User: The target is a GNAT acetyltransferase domain-containing protein from Collimonas.

Target sequence: MLRLAKISDAPEILQTRIAAIRAQASLHYPAAEIEDWCSSRTAETYHTAIERKIVLVEDVNESVVAFGQLNPETAFIEAVYVSPPHSRQGIGLKILRALEAMAARRGITALTLEASLNAVEFYRRAGYVPVLEEKHPPTPKTSSATLRMRHEIRSRAARVFTENLRE

Starting minibinder: DEEEEEEELLEEVEEFVRTLDDEEFLRFLNEFDGRVDLLGVANDRSAELRVLREVFEEFRAAASR

Computed backbone of the complex, before any changes:
């Protein structure tokens, strides 16, 4: 079940992030970069995000198994992470589409993100394409190999419910 | 006729969900997604639209009371 994150979710959000990074990024990044990436957040990092941004969690049996984070002021997807036991079950796409719908409800027509190398194919399949232009303000600077990607979302939030209606 | 009904539904749903707060919108999405999964009708456009109409009418009726 998708819901807005609560402050009390912050420890589980952090653990979901760390587990996902370790399970999915180790084939693409050196161990030192993985540890820097895992240590770059604390549970308290998410208190501000929960209060000021859009943070969604997938709640399964009272456990956070995935989360996503959107900054609606910059139209930027800041995170999509799925707990490894729940990976490859469509939960990541579910969160991403929900974030897109919440952006569309606010009049946002395009979303940008920085994809880690292990996530590029996931975002590409979801309709995101590489961006070569430097005309928009970036979110916090990245120091590792990532790919800036962008998706033109529909202006109608209702179309998220039947994503094949375009055909 | 079918084409017009589909477009009218999408316009009505769009107008309605814009009146919801974030939590109500997520409840709407969860109900729709849950029914589509239960019925096994993902990627069946006609069946998905029927589910959408049902969920929409229920939420709209509840909001009117």
């Amino acid at each position: 079940m998708l819901r807005l994150a609560k402050i009390s979710d912050a420890p589980e959000i952090l653990q979901t992030r760390i587990a996902a990074i370790r399970a999915q990024a180790s084939l693409h990044y050196p161990a030192a970069e993985i540890e820097d990436w895992c240590s770059s957040r604390t549970a308290e990092t998410y208190h501000t995000a929960i209060e000021r941004k859009i943070v969604l969690v997938e709640d399964v049996n009272e456990s956070v198994v995935a989360f996503g984070q959107l900054n609606p002021e910059t139209a930027f997807i800041e995170a999509v992470y799925v707990s490894p036991p729940h990976s490859r079950q469509g939960i990541g796409l579910k969160i991403l589409r929900a974030l897109e719908a919440m952006a569309a409800r606010r009049g946002i027509t395009a979303l940008t993100l920085e994809a880690s190398l292990n996530a590029v194919e996931f975002y590409r399949r979801a309709g995101y394409v590489p961006v070569l232009e430097e005309k928009h303000p970036p979110t916090p600077k990245t120091s590792s190999a990532t790919l800036r990607m962008r998706h033109e979302i529909r202006s109608r939030a209702a179309r998220v419910f039947t994503e094949n209606l375009r055909e | 006729d079918e084409e017009e009904e589909e477009e009218e539904l999408l316009e009505e749903v769009e107008e309605f969900v814009r009146t919801l707060d974030d939590e109500e919108f997520l409840r709407f999405l969860n109900e729709f997604d849950g029914r589509v999964d239960l019925l096994g009708v993902a990627n069946d456009r006609s069946a998905e639209l029927r589910v959408l109409r049902e969920v929409f009418e229920e939420f709209r009726a509840a909001a009117s009371r």

All structures and binding effects here are computed predictions, not experimental measurements.

Does mutating the binder's glutamate 6 to glutamine, valine 13 to isoleucine, phenylalanine 32 to asparagine and glutamate 48 to aspartate weaken or strengthen its grip?

Model: It weakens the predicted grip. Binder Val13 rests against target Ala158 and Phe161, and binder Phe32 against that same phenylalanine, but neither replacement holds a steady contact. The pose shifts, and binder Phe28 and Leu52 also leave target Phe161. Disrupting this hydrophobic cluster probably matters, though no mutation is isolated. The starting sequence remains the working design.

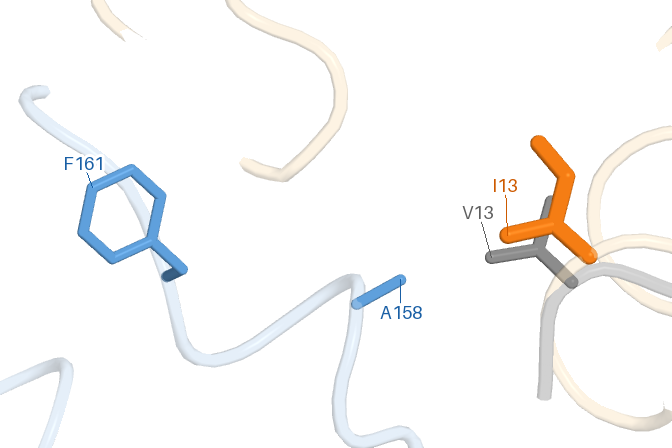
Valine 13 to isoleucine near target Ala158 and Phe161, with the old side chain gray, the new one orange and target residues blue. These views use one predicted model apiece and draw its polar contacts as dashes; a bond that most other predictions lack is treated as absent in the text.

User: Suppose the next step changes phenylalanine 25 to leucine. Is that an upgrade?

Model: No, a predicted downgrade. From the binder's second helix, Phe25 lies against target Ala101, Met102, Arg105 and Phe161. The smaller leucine reaches only Ala101 and Met102, and binder Val17 loses its backbone hydrogen bond to target Arg105. In this design, the ring seems to fill the space better.

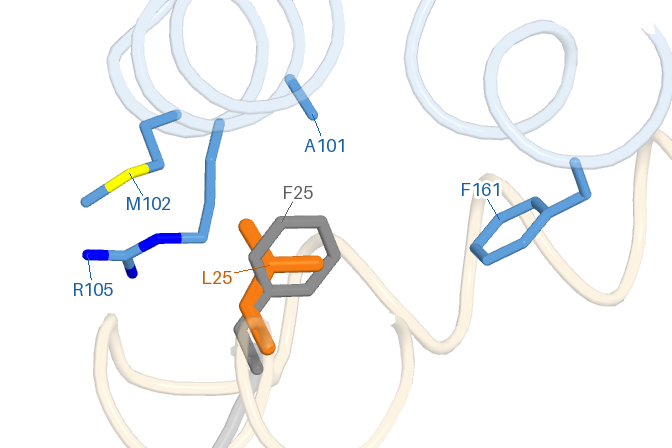
Phenylalanine 25 to leucine, with target Ala101, Met102, Arg105 and Phe161.

User: Does phenylalanine 32 to tyrosine make a better binder than the working design?

Model: No, they are predicted to be on par. Either ring sits against target Phe161, so the added hydroxyl appears tolerated. Binder Leu29 picks up target Val160 without evident benefit, and Phe32 stays.

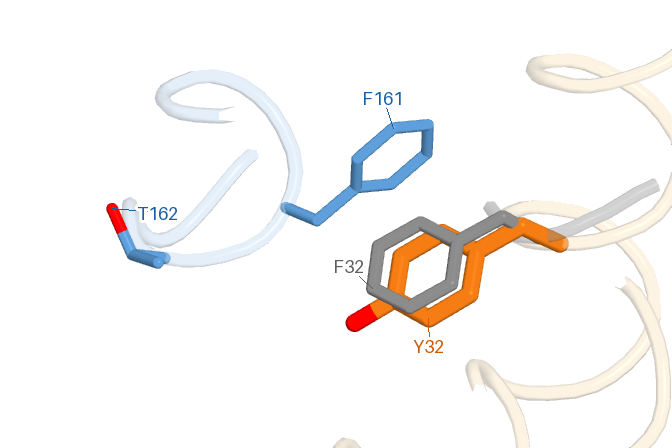
Phenylalanine 32 to tyrosine, beside target Phe161 and Thr162.

User: Summarise the binding consequence of glutamate 14 to asparagine, phenylalanine 25 to aspartate, phenylalanine 32 to serine and leucine 49 to threonine.

Model: Greatly reduced binding is predicted. Beforehand, binder Glu14 hydrogen-bonds to the backbone of target Ala157 and Ala158, and both phenylalanines touch target Phe161. The variant cannot be placed reliably, so its contacts are unknown. Replacing large hydrophobic groups with small polar ones plausibly strips the interface of its core.

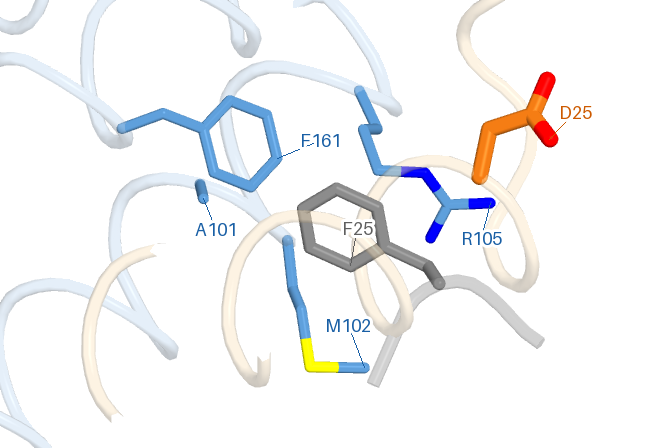
Phenylalanine 25 to aspartate, overlaid on the earlier design's pose, with target Ala101, Met102, Arg105 and Phe161.

User: How would asparagine 43 to leucine change the interaction?

Model: It likely wouldn't, according to the prediction. Neither residue makes a lasting target contact from this binder loop. Binder Leu10 gains packing against target Ala158 and Arg159 to no clear advantage, and the mutation is dropped.

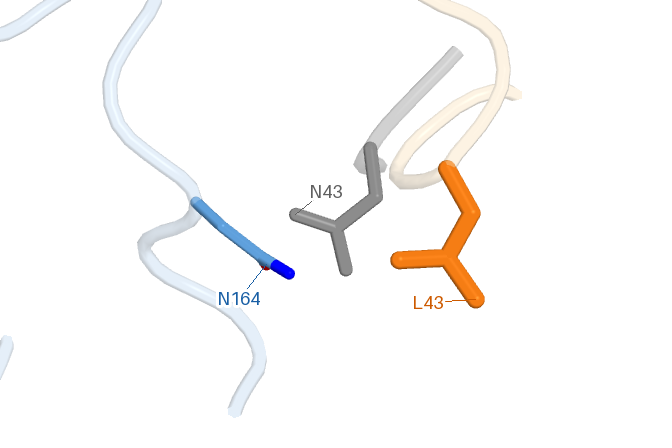
Asparagine 43 to leucine, near target Asn164.

User: Is binding lost with glutamate 48 to lysine?

Model: No, predicted binding improves. Glu48, in the binder's third helix, only grazes target Thr162, whereas lysine hydrogen-bonds to the backbone of target Glu163. Lysine can donate to a backbone carbonyl, which glutamate cannot, and its positive charge may suit that acidic neighbour. Although binder Phe25 loses touch with target Phe161, Lys48 joins the working design.

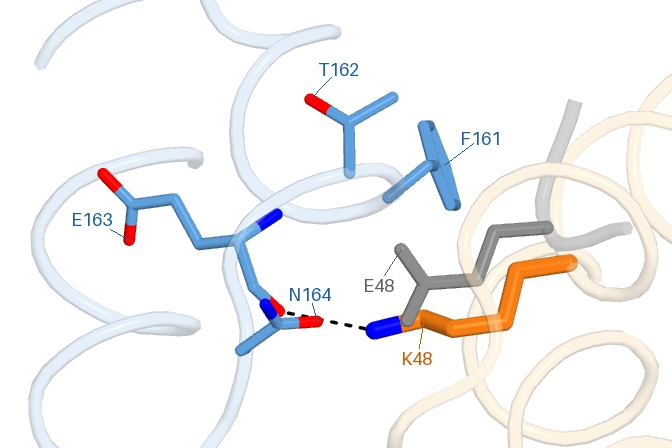
Glutamate 48 to lysine, with target Phe161, Thr162, Glu163 and Asn164.

User: Does the grip weaken or strengthen with arginine 18 to phenylalanine, aspartate 21 to glutamate, glutamate 23 to valine and phenylalanine 25 to tryptophan?

Model: The modelled grip weakens sharply. Binder Arg18 hydrogen-bonds to the target backbone at Ala104, Arg105 and Ser155, while phenylalanine merely leans on Arg105. Binder Trp25 reaches target Ala98 as binder Leu29 loses it, and positions 21 and 23 stay marginal. Lost hydrogen bonds and crowding could both contribute.

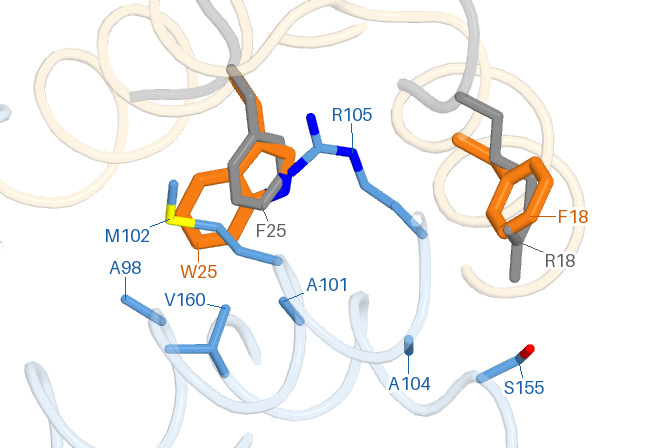
Phenylalanine 25 to tryptophan and arginine 18 to phenylalanine, with target residues including Ala98, Ala104, Arg105 and Ser155.

User: Suppose a step combines leucine 10 to glutamine, valine 17 to alanine, arginine 18 to glutamate and aspartate 22 to proline. Is that an upgrade?

Model: No, a large predicted downgrade. Binder Asp22 forms salt bridges with target Arg105 and Arg106, which proline cannot. Binder Glu18 lacks the arginine's bonds to the target backbone, and binder Glu14 loses its own. Binder Gln10 hydrogen-bonds to target Thr162 and Ala17 keeps valine's backbone bond, but these apparently cannot offset so much lost polar anchoring.

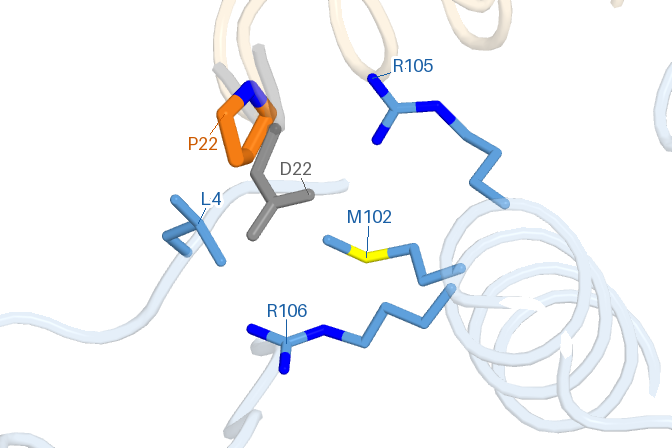
Aspartate 22 to proline, with target Leu4, Met102, Arg105 and Arg106.

User: Is a version with glutamate 14 to serine, phenylalanine 25 to leucine, leucine 29 to isoleucine and leucine 49 to methionine better than the working design?

Model: No, it is predicted to be a poorer binder. Binder Ser14 still bonds to target Ala158 but gives up Arg156 and Ala157. Binder Leu25 loses target Arg105, binder Ile29 loses target Val160, and position 49 remains peripheral. Several small packing losses may add up.

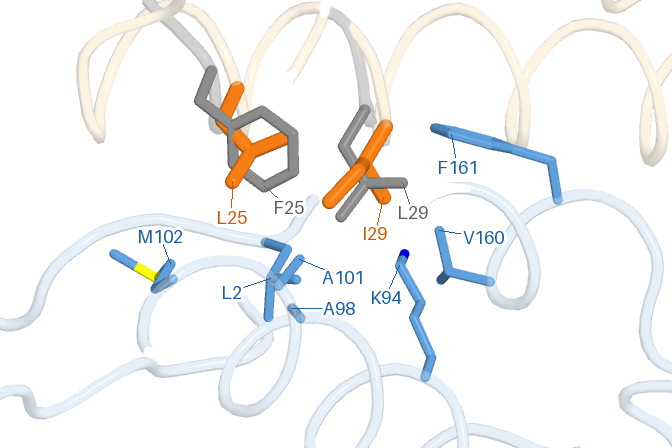
Leucine 29 to isoleucine and phenylalanine 25 to leucine, with target residues including Ala98, Met102, Val160 and Phe161.

User: Summarise what aspartate 22 to lysine does to binding.

Model: Reduced binding is predicted. At the start of the binder's second helix, lysine lies against target Leu4 and Met102 but forfeits the salt bridges to Arg105 and Arg106. As a lone mutation, it suggests that a negative charge belongs beside these arginines.

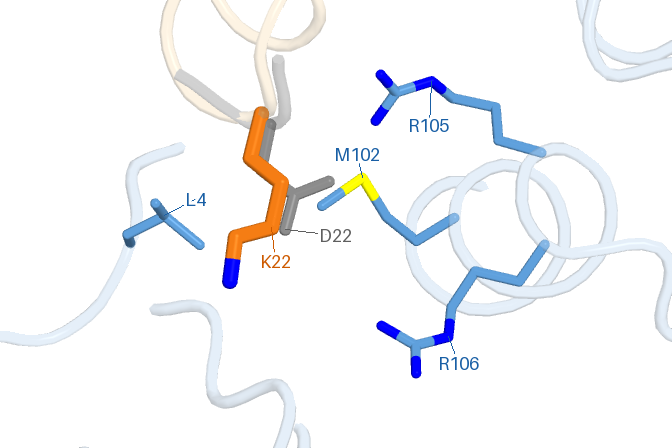
Aspartate 22 to lysine, with target Leu4, Met102, Arg105 and Arg106.

User: How would phenylalanine 28 to tryptophan change the interaction?

Model: It is expected to weaken it. Both rings meet target Phe161, but with tryptophan, binder Val13 loses that residue and binder Leu29 loses target Val160. Target Arg159 gains a salt bridge with binder Glu7 but also a like-charged neighbour, binder Arg45. The bulkier ring probably disturbs the surrounding fit.

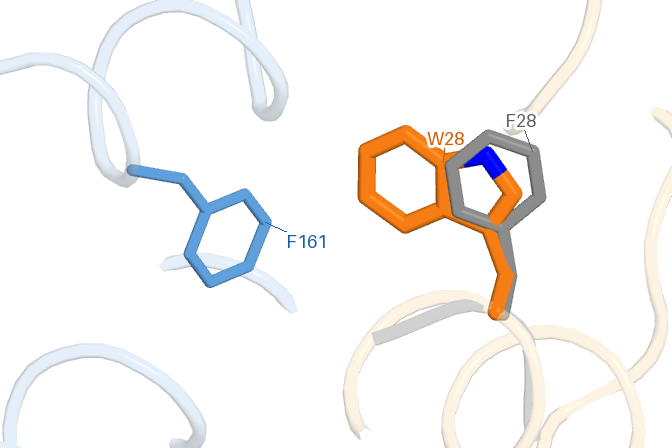
Phenylalanine 28 to tryptophan, beside target Phe161.

User: Is binding lost with asparagine 30 to aspartate?

Model: No, the prediction is a gain. Binder Asp30, in the second helix, keeps asparagine's packing against target Met1 and Leu2 and its hydrogen bond to the Leu2 backbone. Its charge adds a salt bridge to target Lys94, which seems to outweigh sitting near the negative target Glu58. Contacts along the binder's first helix also rearrange, with Glu7 and Leu10 engaging target Arg159. Asp30 is carried forward.

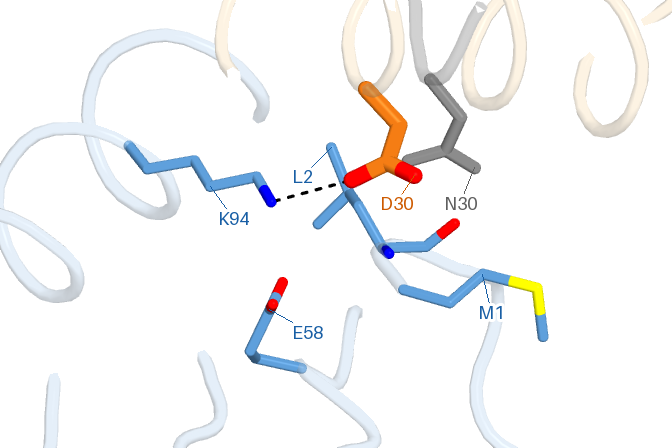
Asparagine 30 to aspartate, with target Met1, Leu2, Glu58 and Lys94.

User: Do glutamate 7 to isoleucine, glutamate 14 to aspartate, phenylalanine 25 to histidine and leucine 29 to methionine weaken or strengthen the grip?

Model: They greatly weaken the computed grip. Binder Ile7 cannot keep the salt bridge to target Arg159, and binder Asp14 loses the bond to target Ala158. Binder His25 hydrogen-bonds to target Arg105 but abandons Met102, Ala157 and Phe161, while binder Met29 adds target Ala101. A polar ring may suit this greasy patch poorly, though the mutations cannot be separated.

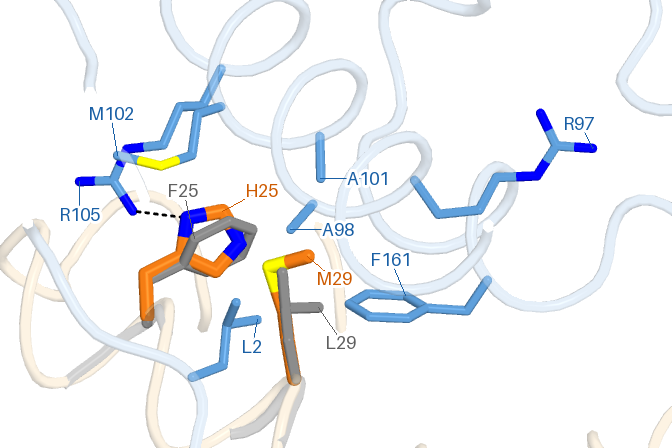
Phenylalanine 25 to histidine and leucine 29 to methionine, with target residues including Ala101, Met102, Arg105 and Phe161.

User: Suppose the step is leucine 49 to methionine alone. Would that be an upgrade?

Model: No, more of a wash in the prediction. Methionine settles against target Thr162, which leucine only brushes, but binder Lys48 stops packing there. One contact seems to replace another, and the working design keeps Leu49.

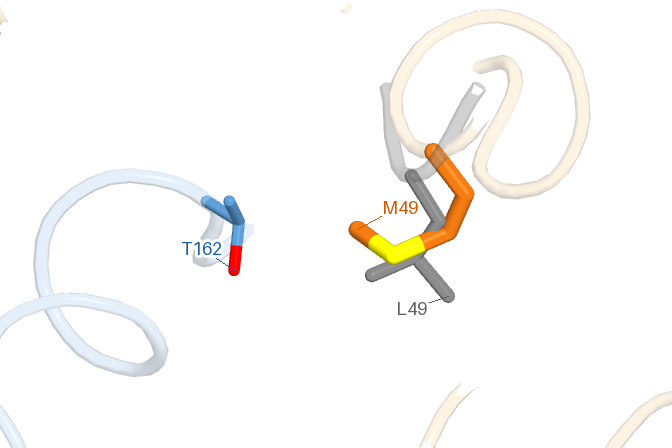
Leucine 49 to methionine, beside target Thr162.

User: Do glutamate 6 to glutamine, glutamate 14 to aspartate, phenylalanine 25 to leucine and aspartate 33 to phenylalanine make a better binder than the working design?

Model: Yes, it is predicted to be the better binder. Binder Phe33 gives up aspartate's salt bridge to target Lys94 but spreads across Lys94, Arg97 and Phe161. Binder Leu25 covers less than phenylalanine did, keeping only target Met102 and Arg105. Binder Asp14 preserves glutamate's bonds to the target backbone, and Gln6 has no stable contact.

Leucine 25 was unfavourable alone, so the new ring may compensate at target Phe161 while binder Asp30 still pairs with target Lys94. No variant isolates that effect, and all four mutations are carried forward.

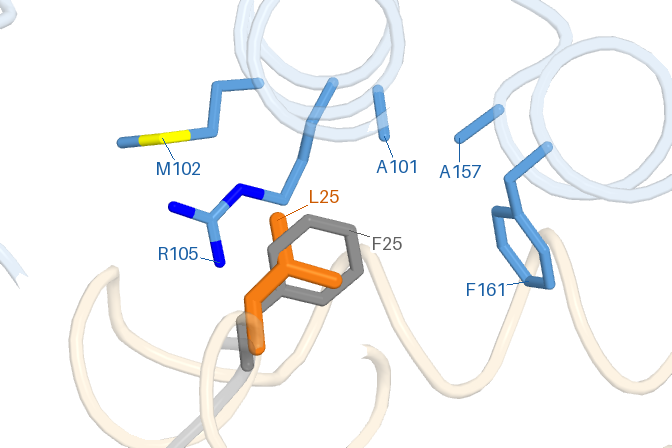
Phenylalanine 25 to leucine, with target Ala101, Met102, Arg105, Ala157 and Phe161.

User: Summarise the binding consequence of asparagine 43 to tryptophan.

Model: Essentially unaltered binding is predicted. The binder's loop backbone hydrogen-bonds to target Asn164 with either residue. Tryptophan adds packing against target Arg125 and Leu165, and the contacts do not explain why that brings no gain. Asn43 stays.

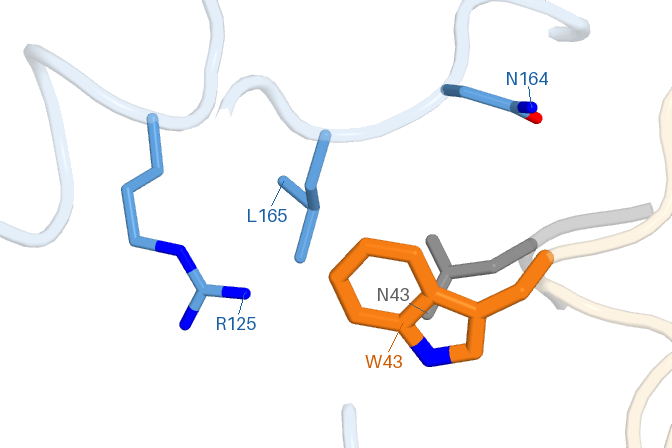
Asparagine 43 to tryptophan, with target Arg125, Asn164 and Leu165.

User: How would leucine 52 to tyrosine change the interaction?

Model: It is predicted to weaken it severely. Leu52, in the binder's third helix, touches target Phe161. Tyrosine keeps that contact and reaches target Ala158, but binder Val13 loses Ala158 and binder Arg18 loses its bond to the backbone of target Ser155. The larger, hydroxyl-bearing ring may wedge into a cluster that is already full, and it is not kept.

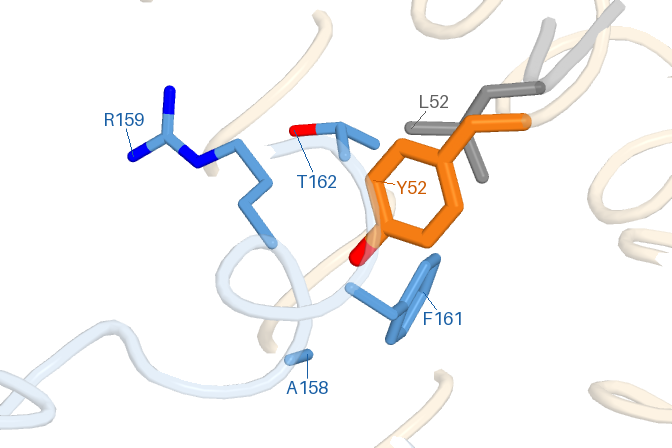
Leucine 52 to tyrosine, with target Ala158, Arg159, Phe161 and Thr162.

User: Which design comes out best, and what does this target want from a binder?

Model: The best carries Gln6, Asp14, Leu25, Asp30, Phe33 and Lys48. It is predicted to bind far better than the start, with a confidently modelled interface.

Its sequence: DEEEEQEELLEEVDEFVRTLDDEELLRFLDEFFGRVDLLGVANDRSAKLRVLREVFEEFRAAASR

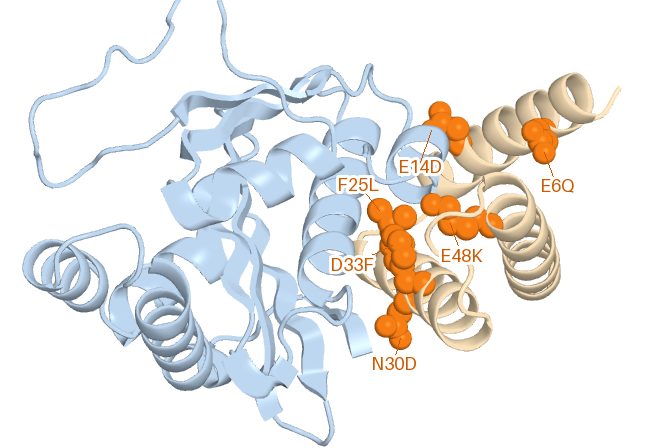
The final complex, with the target pale blue, the binder pale orange and side chains that differ from the start as orange spheres.

The predictions favor a snug hydrophobic cluster around target Phe161, supplied by binder Phe28, Leu29, Phe32, Phe33 and Leu52. Tyrosine is tolerated at position 32, but extra bulk at 28 or 52 is disfavoured. Binder Leu26 covers target Leu2, Leu4 and Leu56. Position 25 appears to need a hydrophobic side chain against target Met102, with leucine succeeding only in the combination that includes Phe33.

Around that core, the predictions favor acidic binder residues at 22, facing target Arg105 and Arg106, and at 30, facing target Lys94. They also favor hydrogen bonds to the target backbone from the binder's Glu14 or Asp14, Arg18 and Lys48, although only position 48 is tested alone. Extra packing at binder positions 43 and 49 offers little. The changes they suggest avoiding are reversing the charge at 22, crowding the cluster, and combinations that make positions 25 or 32 small or polar.